Changing a minibinder against FolD, residue by residue

The target is the bifunctional protein FolD from Thermosipho africanus.

Target sequence: MLIDVKPLYSEIKNLIMDRMSKLKKVPKLVAVTYKPDPSTISYLKSQEKAAKRFGLDYEIFEASNSIEVLEKLRKLSEDKSVNGIFVTHPLPELDEMLVFENLSPEKDIEGRHPYNLGMLMYGNEFFAPCTAEAVVKILENVTEITGKNVVIIGRSTTVGKPLATMLLRRDRSATVTVCHTKTRNLPEITRNADIIVAAAGKARLVTKEMVKSDSIVIDVGINVVDGKIVGDVKEDVSEIAKVTPVPGGVGRITTALLMEHVVKSAEKMNF

Starting binder, 70 residues: SIVDVLESLIENSDSDSLVAAASELLEVYENTGSPEEVLEEAQEIFDSVEDEDTEDEIQALIQILFQAMQ

Predicted starting complex, target first:
Amino acid sequence: MLIDVKPLYSEIKNLIMDRMSKLKKVPKLVAVTYKPDPSTISYLKSQEKAAKRFGLDYEIFEASNSIEVLEKLRKLSEDKSVNGIFVTHPLPELDEMLVFENLSPEKDIEGRHPYNLGMLMYGNEFFAPCTAEAVVKILENVTEITGKNVVIIGRSTTVGKPLATMLLRRDRSATVTVCHTKTRNLPEITRNADIIVAAAGKARLVTKEMVKSDSIVIDVGINVVDGKIVGDVKEDVSEIAKVTPVPGGVGRITTALLMEHVVKSAEKMNF
Amino acid sequence: SIVDVLESLIENSDSDSLVAAASELLEVYENTGSPEEVLEEAQEIFDSVEDEDTEDEIQALIQILFQAMQ
């Protein structure tokens, strides 16, 4: 069966709108990009439409060169009228660590700054990575996490690694196994899981034979195969397990949490 | 190809909105021969839609079309 995230999305949206109603100024998100391809432009337009739906101010800044990216990030980090900064990745011609040196962790609403990632170990980050946080929110909405055997397939700095850390917090207390392309006998590991998070970026990686009945499967993947959008989980897995849809699953919650992070920054800045 | 993507969506999708969008985009390509104009029209369709489920579908279509241009 498919997990319907719409009730959770509506709950998050309603809480955001309530928090917005207590602010005296409209929160502002600035997206910074350089040499964006059409896919990046489309993503930013989607983010703009979502920001407007939540009542946020939104600006796209397209830099003319890589030095201008860094200058803009420093200015936006210091600008009292800006609550969140989103940087498209990858940026051509720029080292990512140099980007982060010019970005305030308190305005890193995507949660990618090394400061925020490091502070996850202490449960004291300004912002967790939005996709990892979306997985946690979905899991908390559909199951008890404490003591569950969670298998995460994928070890990125934006999903697998931060998610593992977030699930190990004392208030969640999952048993976490992180898997990857070098993992031996992956189907045996996943067949013993109560929860599987598929975040490998490999179409239809997780099959029926790899899951036990009535497990929960969170599909983080977005892939294109033969002109179709598919996740990392094969479609027929939903016949025996509870699976988030692709599209309209994790990504819907990720977008809402990005907007929540902007509001949280605005609250902290006394907007 | 863009044609292969759009024809596959028209034939195989259960979404009336996605089929309608793919059909319109296929017509744009047939009239212009321009993948770039197809992407521009897809973005216009996305901008005009108010339903969030349809937005997700059109966003996914744009990603598919971009990949087909590579």

Every structure and outcome here is a computed prediction, and none is a laboratory measurement.

The first variant combines D47L in the binder's third helix with D56I in its fourth. Asp47 hydrogen-bonds through its backbone to the target's Lys49, and Asp56 forms a salt bridge with the target's Arg252. Does the pair make the binder stick better?

Result: Yes, predicted binding improves greatly, and this becomes the template, the design that further changes build on. Leu47 keeps the backbone bond, while Ile56 packs against the target's Pro247, Gly248 and Arg252. That patch may prefer a nonpolar side chain, though the two changes are not tested apart.

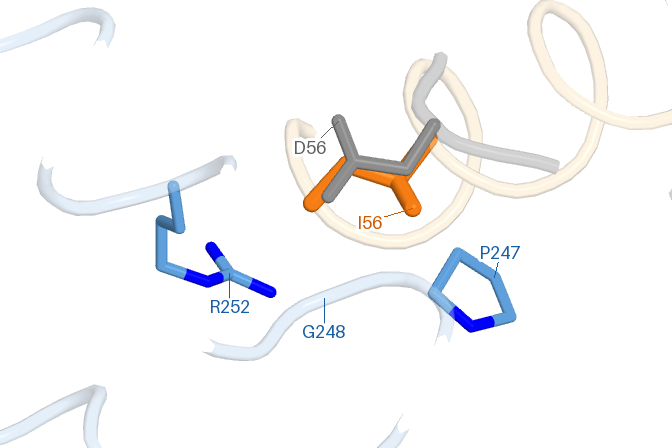
D56I beside the target's Pro247, Gly248 and Arg252, with the old side chain gray, the new one orange and target residues blue. In every panel, a dashed line is a polar contact in that particular model; a bond that most other predictions lack is treated as absent in the text.

Next come Q59M and A60H in the fourth helix. Gln59 hydrogen-bonds to the target's Ser42, and Ala60 rests on its Ile229. Do they favor or disfavor binding?

Result: They strongly disfavor it in the prediction. Met59 gives up the hydrogen bond and only grazes the target's Ser46. His60 reaches the target's Pro247, while the binder's Ile56 loses Pro247 and Gly248, so the histidine may be displacing a useful neighbor.

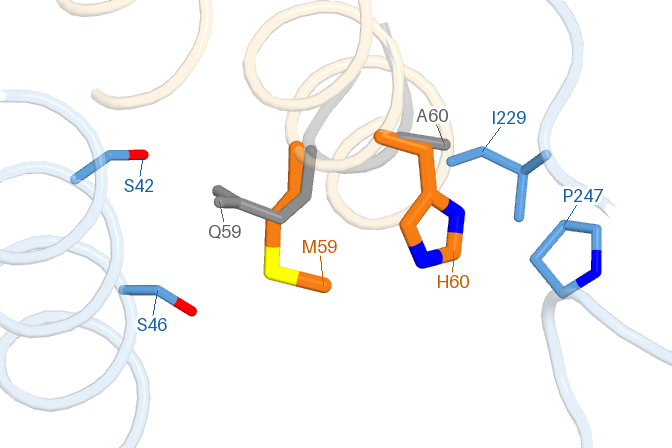
Q59M and A60H with the target's Ser42, Ser46, Ile229 and Pro247.

Q59S and F66S shrink two fourth-helix residues: the glutamine bonded to the target's Ser42, and a phenylalanine lying on its Pro38 and Ser39. Where does this variant land relative to the template?

Result: Below it in predicted binding. Ser59 makes no lasting contact, and Ser66 keeps only the target's Ser39. Serine is probably too short to span either gap.

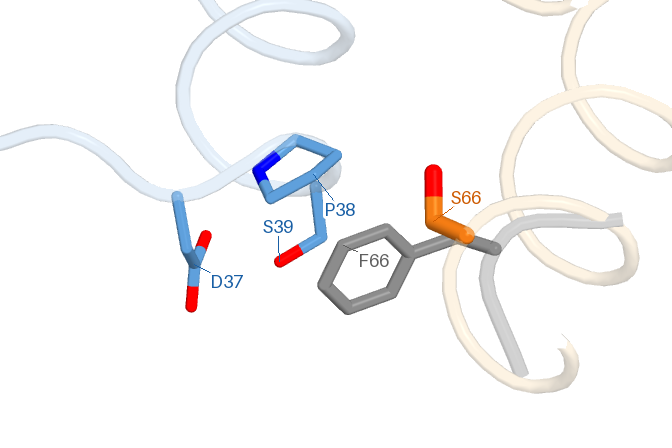
F66S near the target's Asp37, Pro38 and Ser39.

D4E lengthens an acidic side chain in the binder's first helix that has no stable contact with the target. Is it affinity-enhancing, affinity-reducing or neutral?

Result: Neutral, as modelled, so the template stays. Glu4 also stays clear of the target, which probably explains the indifference. The binder's Ile64 slips off the target's Val224 at no apparent cost.

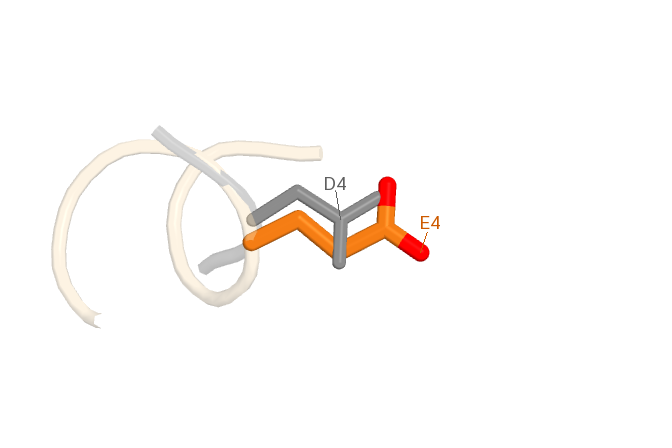
D4E, with no target residue close enough to draw.

Q59T, on its own, replaces the glutamine bonded to the target's Ser42 with a short, branched residue. Does the variant bind more tightly or more loosely?

Result: More loosely, by prediction. Thr59 loses the bond and just brushes the target's Ser46. Its hydroxyl seems to sit too near the backbone to stand in for glutamine's amide.

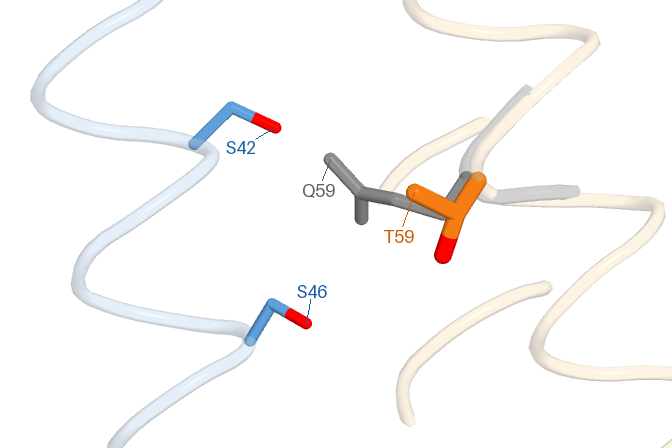
Q59T with the target's Ser42 and Ser46.

Q59Y puts an aromatic ring in place of that same glutamine and its bond to the target's Ser42. Does it help the binder stick?

Result: Yes, predicted binding improves, and Tyr59 joins the template. It packs against Tyr43 and Ser46 on a target helix. The broad ring appears to repay the lost hydrogen bond with surface contact that threonine cannot supply.

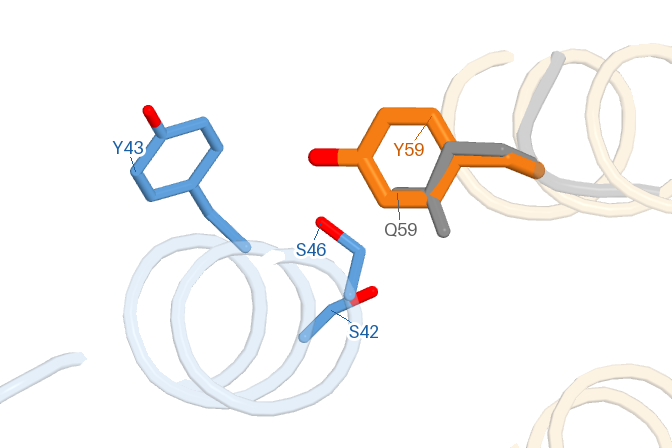
Q59Y with the target's Ser42, Tyr43 and Ser46.

E55Q and Y59H both alter the fourth helix. Glu55 forms salt bridges with the target's Lys49 and Arg53, and Tyr59 lies against its Tyr43 and Ser46. Is binding favored or disfavored?

Result: Heavily disfavored in the prediction, which finds no reliable placement for the binder. There are no new contacts to read, but glutamine cannot form salt bridges and histidine offers a smaller, more polar ring. Either could matter.

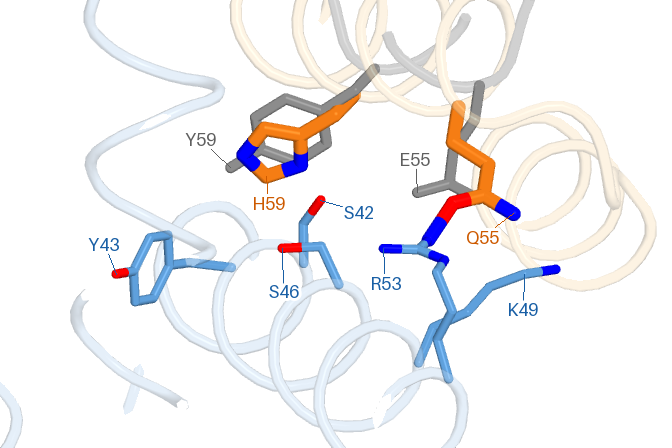
E55Q and Y59H with the target's Tyr43, Ser46, Lys49 and Arg53.

Now E55Q, removing the same charge, is paired with Q63T. Gln63, further along the helix, lightly touches the target's Ser42, Val224 and Ile229. Where does this one land?

Result: Far below the template in predicted binding, again without a trustworthy bound position. The shared change suggests that the charge on Glu55 matters, although E55Q never appears alone.

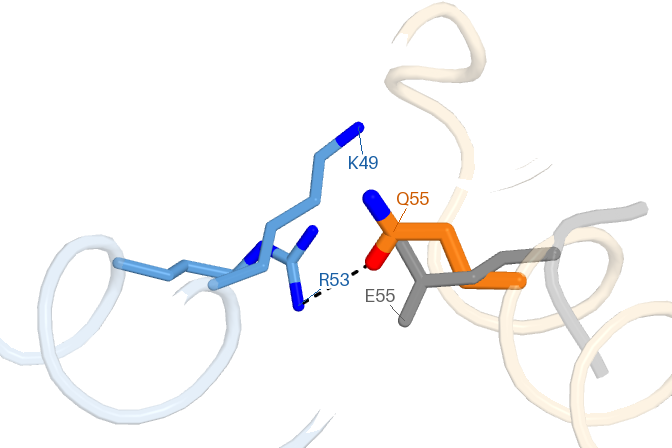
E55Q with the target's Lys49 and Arg53.

Q43R and E52L follow. Gln43, in the third helix, hydrogen-bonds to the target's Ser42. Glu52, in the fourth, bonds to and packs against the target's Tyr9 and forms salt bridges with its Lys13 and Arg53. Is the pair enhancing, reducing or neutral for affinity?

Result: Neutral in the prediction, and neither change is kept. Leu52 retains only the packing on Tyr9. Arg43 keeps the Ser42 bond, adds one to the backbone of the target's Pro38, and lies along its Ile41 and Lys45. These gains may offset the lost salt bridges.

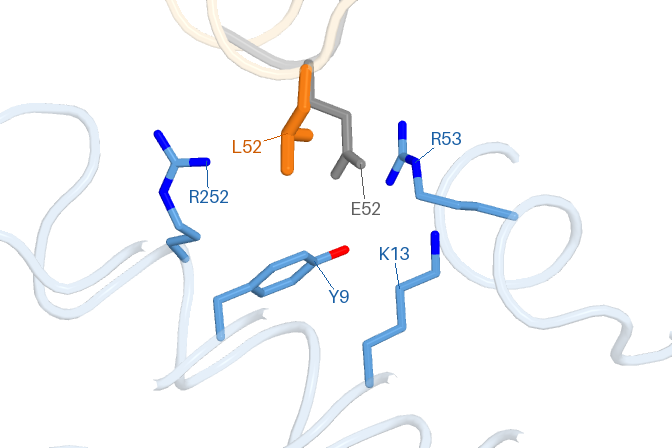
E52L with the target's Tyr9, Lys13, Arg53 and Arg252.

F46Q and Y59M replace two aromatic residues. Phe46, in the third helix, packs on the target's Ser46 and Lys49, and Tyr59 on its Tyr43 and Ser46. Is binding tighter or looser?

Result: Much looser, as computed. Gln46 keeps its backbone bond to Lys49 but shifts to hydrogen-bonding with the target's Ser42, and Met59 still reaches Tyr43 and Ser46. The binder's Glu52 loses its Tyr9 packing and Lys13 salt bridge while gaining Arg252. The contacts do not clearly explain so large a drop, though flexible chains may fill this space less well than rings.

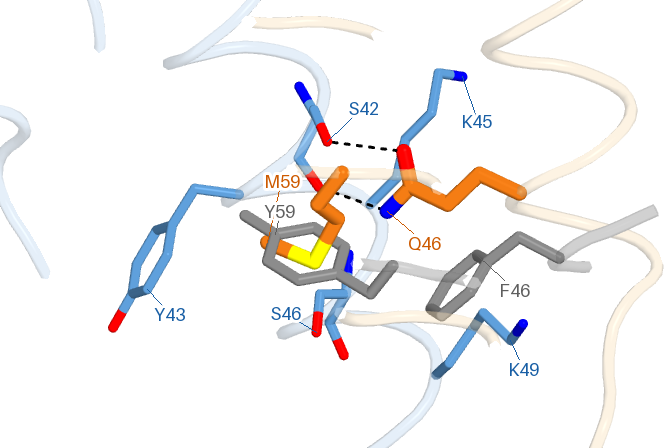
F46Q and Y59M with the target's Ser42, Tyr43, Ser46 and Lys49.

V5A trims a first-helix valine that skims the target's Gly227, and A60I enlarges the alanine resting on its Ile229. Does the binder stick better?

Result: No, predicted binding is much worse. Ala5 loses touch with the target. Ile60 reaches the target's Pro247, and the binder's Ile56 loses Pro247 and Gly248, just as it did beside histidine. Crowding is a plausible cause, but V5A may contribute.

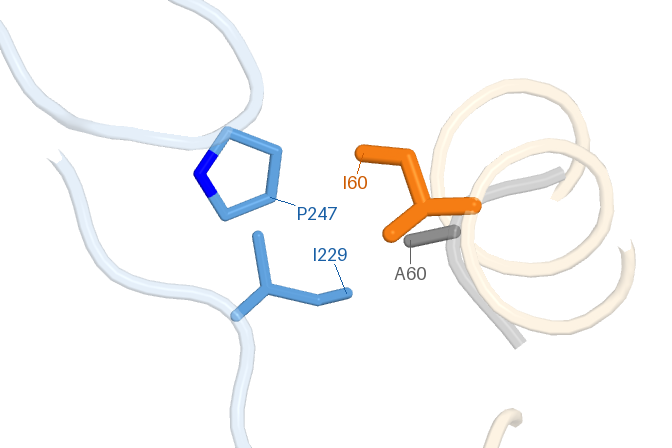
A60I with the target's Ile229 and Pro247.

I56V shortens the isoleucine on the target's Pro247 and Gly248, while Y59K swaps the ring on its Tyr43 and Ser46 for a positive chain. Do they favor or disfavor binding?

Result: They sharply disfavor predicted binding. Val56 holds only Pro247, and Lys59 hydrogen-bonds to Ser46 but leaves Tyr43. Both give up packing, and lysine may also be unwelcome on a target face already rich in positive charge.

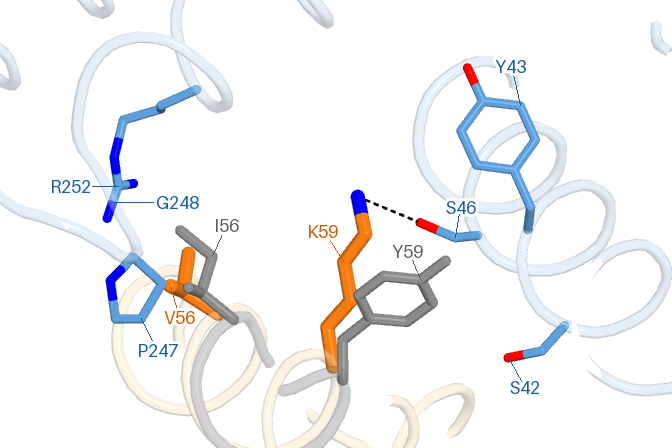
I56V and Y59K with the target's Tyr43, Ser46, Pro247 and Gly248.

D53S and I64L act far apart along the fourth helix. Asp53 forms salt bridges with the target's Lys6 and Arg252, and Ile64 nestles against its Val224, Gly227, Lys228 and Ile229. Where does the variant land?

Result: Far below the template, with no dependable binding arrangement predicted. Serine removes a charge and leucine moves a branch point, so either lost attraction or a poorer fit could be responsible.

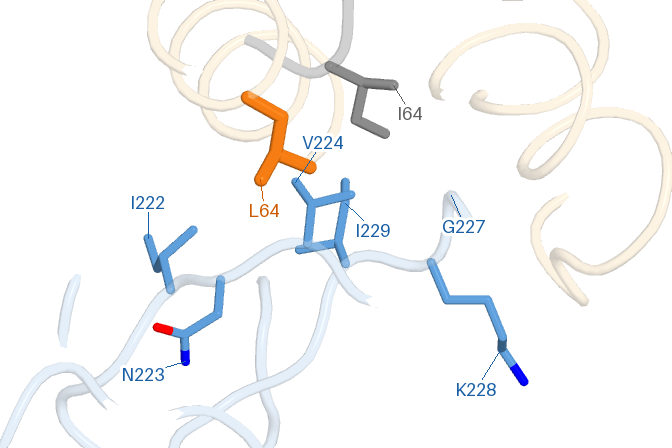
I64L with the target's Val224, Gly227, Lys228 and Ile229.

A60Y and F66I add a ring at one position and remove one at another. Ala60 touches the target's Ile229, and Phe66 covers its Pro38, Ser39 and Ser42. How should the effect on affinity be classed?

Result: Enhancing, by prediction, and both changes enter the template. Tyr60 packs on the target's Ile222, Ile229 and Pro247, and the binder's Ile56 stays on Pro247. Histidine and isoleucine at 60 did not reach Ile222, so shape may matter more than bulk. Ile66 keeps Pro38 and Ser39, and the binder's Gln63 gains hydrogen bonds to Ser39 and Ser42 as its Gln43 loses the one to Ser42. The credit cannot be divided.

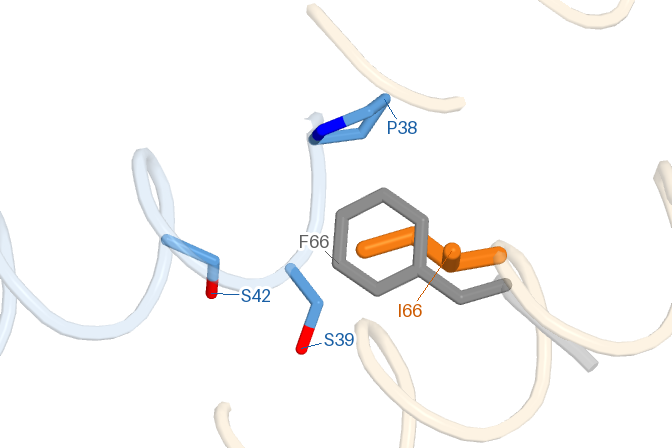
F66I with the target's Pro38, Ser39 and Ser42.

F46M replaces the third-helix ring that packs on the target's Ser46 and Lys49. Does the variant bind more tightly or more loosely?

Result: Neither; it is predicted to bind about as well, and Phe46 stays. Met46 packs on the target's Lys45 and Ser46 and preserves the backbone bond to Lys49. A sizeable nonpolar side chain seems sufficient here, with or without a ring.

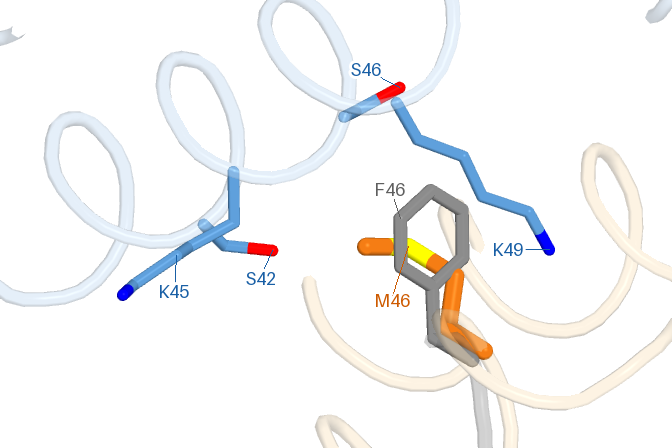
F46M with the target's Ser42, Lys45, Ser46 and Lys49.

L47Y enlarges a residue whose backbone bonds to the target's Lys49, and I66V shortens the one on its Pro38 and Ser39. Do they make the binder stick better?

Result: No, predicted binding worsens, and the template is unchanged. Tyr47 and Val66 keep the same partners, so the contacts leave the decline unexplained.

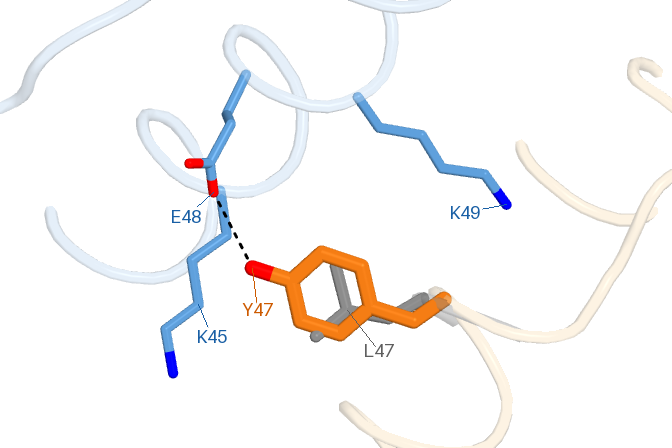
L47Y with the target's Lys45, Glu48 and Lys49.

The best design carries D47L, D56I, Q59Y, A60Y and F66I. It is predicted to bind far better than the starting binder, with a confidently modelled interface.

Final sequence: SIVDVLESLIENSDSDSLVAAASELLEVYENTGSPEEVLEEAQEIFLSVEDEDTEIEIYYLIQILIQAMQ

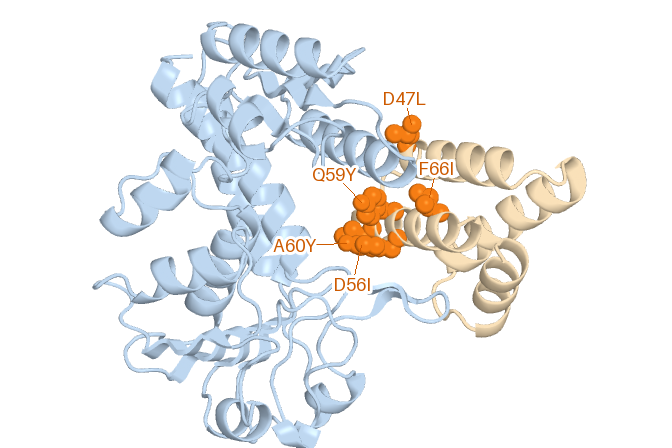
The final complex, with the target pale blue, the binder pale orange and the changed side chains as orange spheres.

The predictions favor a binder whose fourth helix combines acidic residues with broad packing. Glu52, Asp53 and Glu55 meet the target's Lys6, Lys13, Lys49, Arg53 and Arg252. Keeping the charges at 53 and 55 looks prudent, while Glu52 can be traded, at least alongside Q43R.

The clearest preference is tyrosine at 59, against the target's Tyr43 and Ser46. Evidence from paired changes favors isoleucine at 56 and tyrosine at 60 around the target's Pro247, Ile64 by its Ile229, and isoleucine at 66 on its Pro38. Gln63 supplies hydrogen bonds to the target's Ser39 and Ser42. In the third helix, position 46 accepts phenylalanine or methionine, and the backbone there and in the following loop holds the target's Lys49.

The predictions argue against short polar residues at 59, side chains at 60 that push Ile56 off the target's Pro247, and giving up packing for a lone hydrogen bond.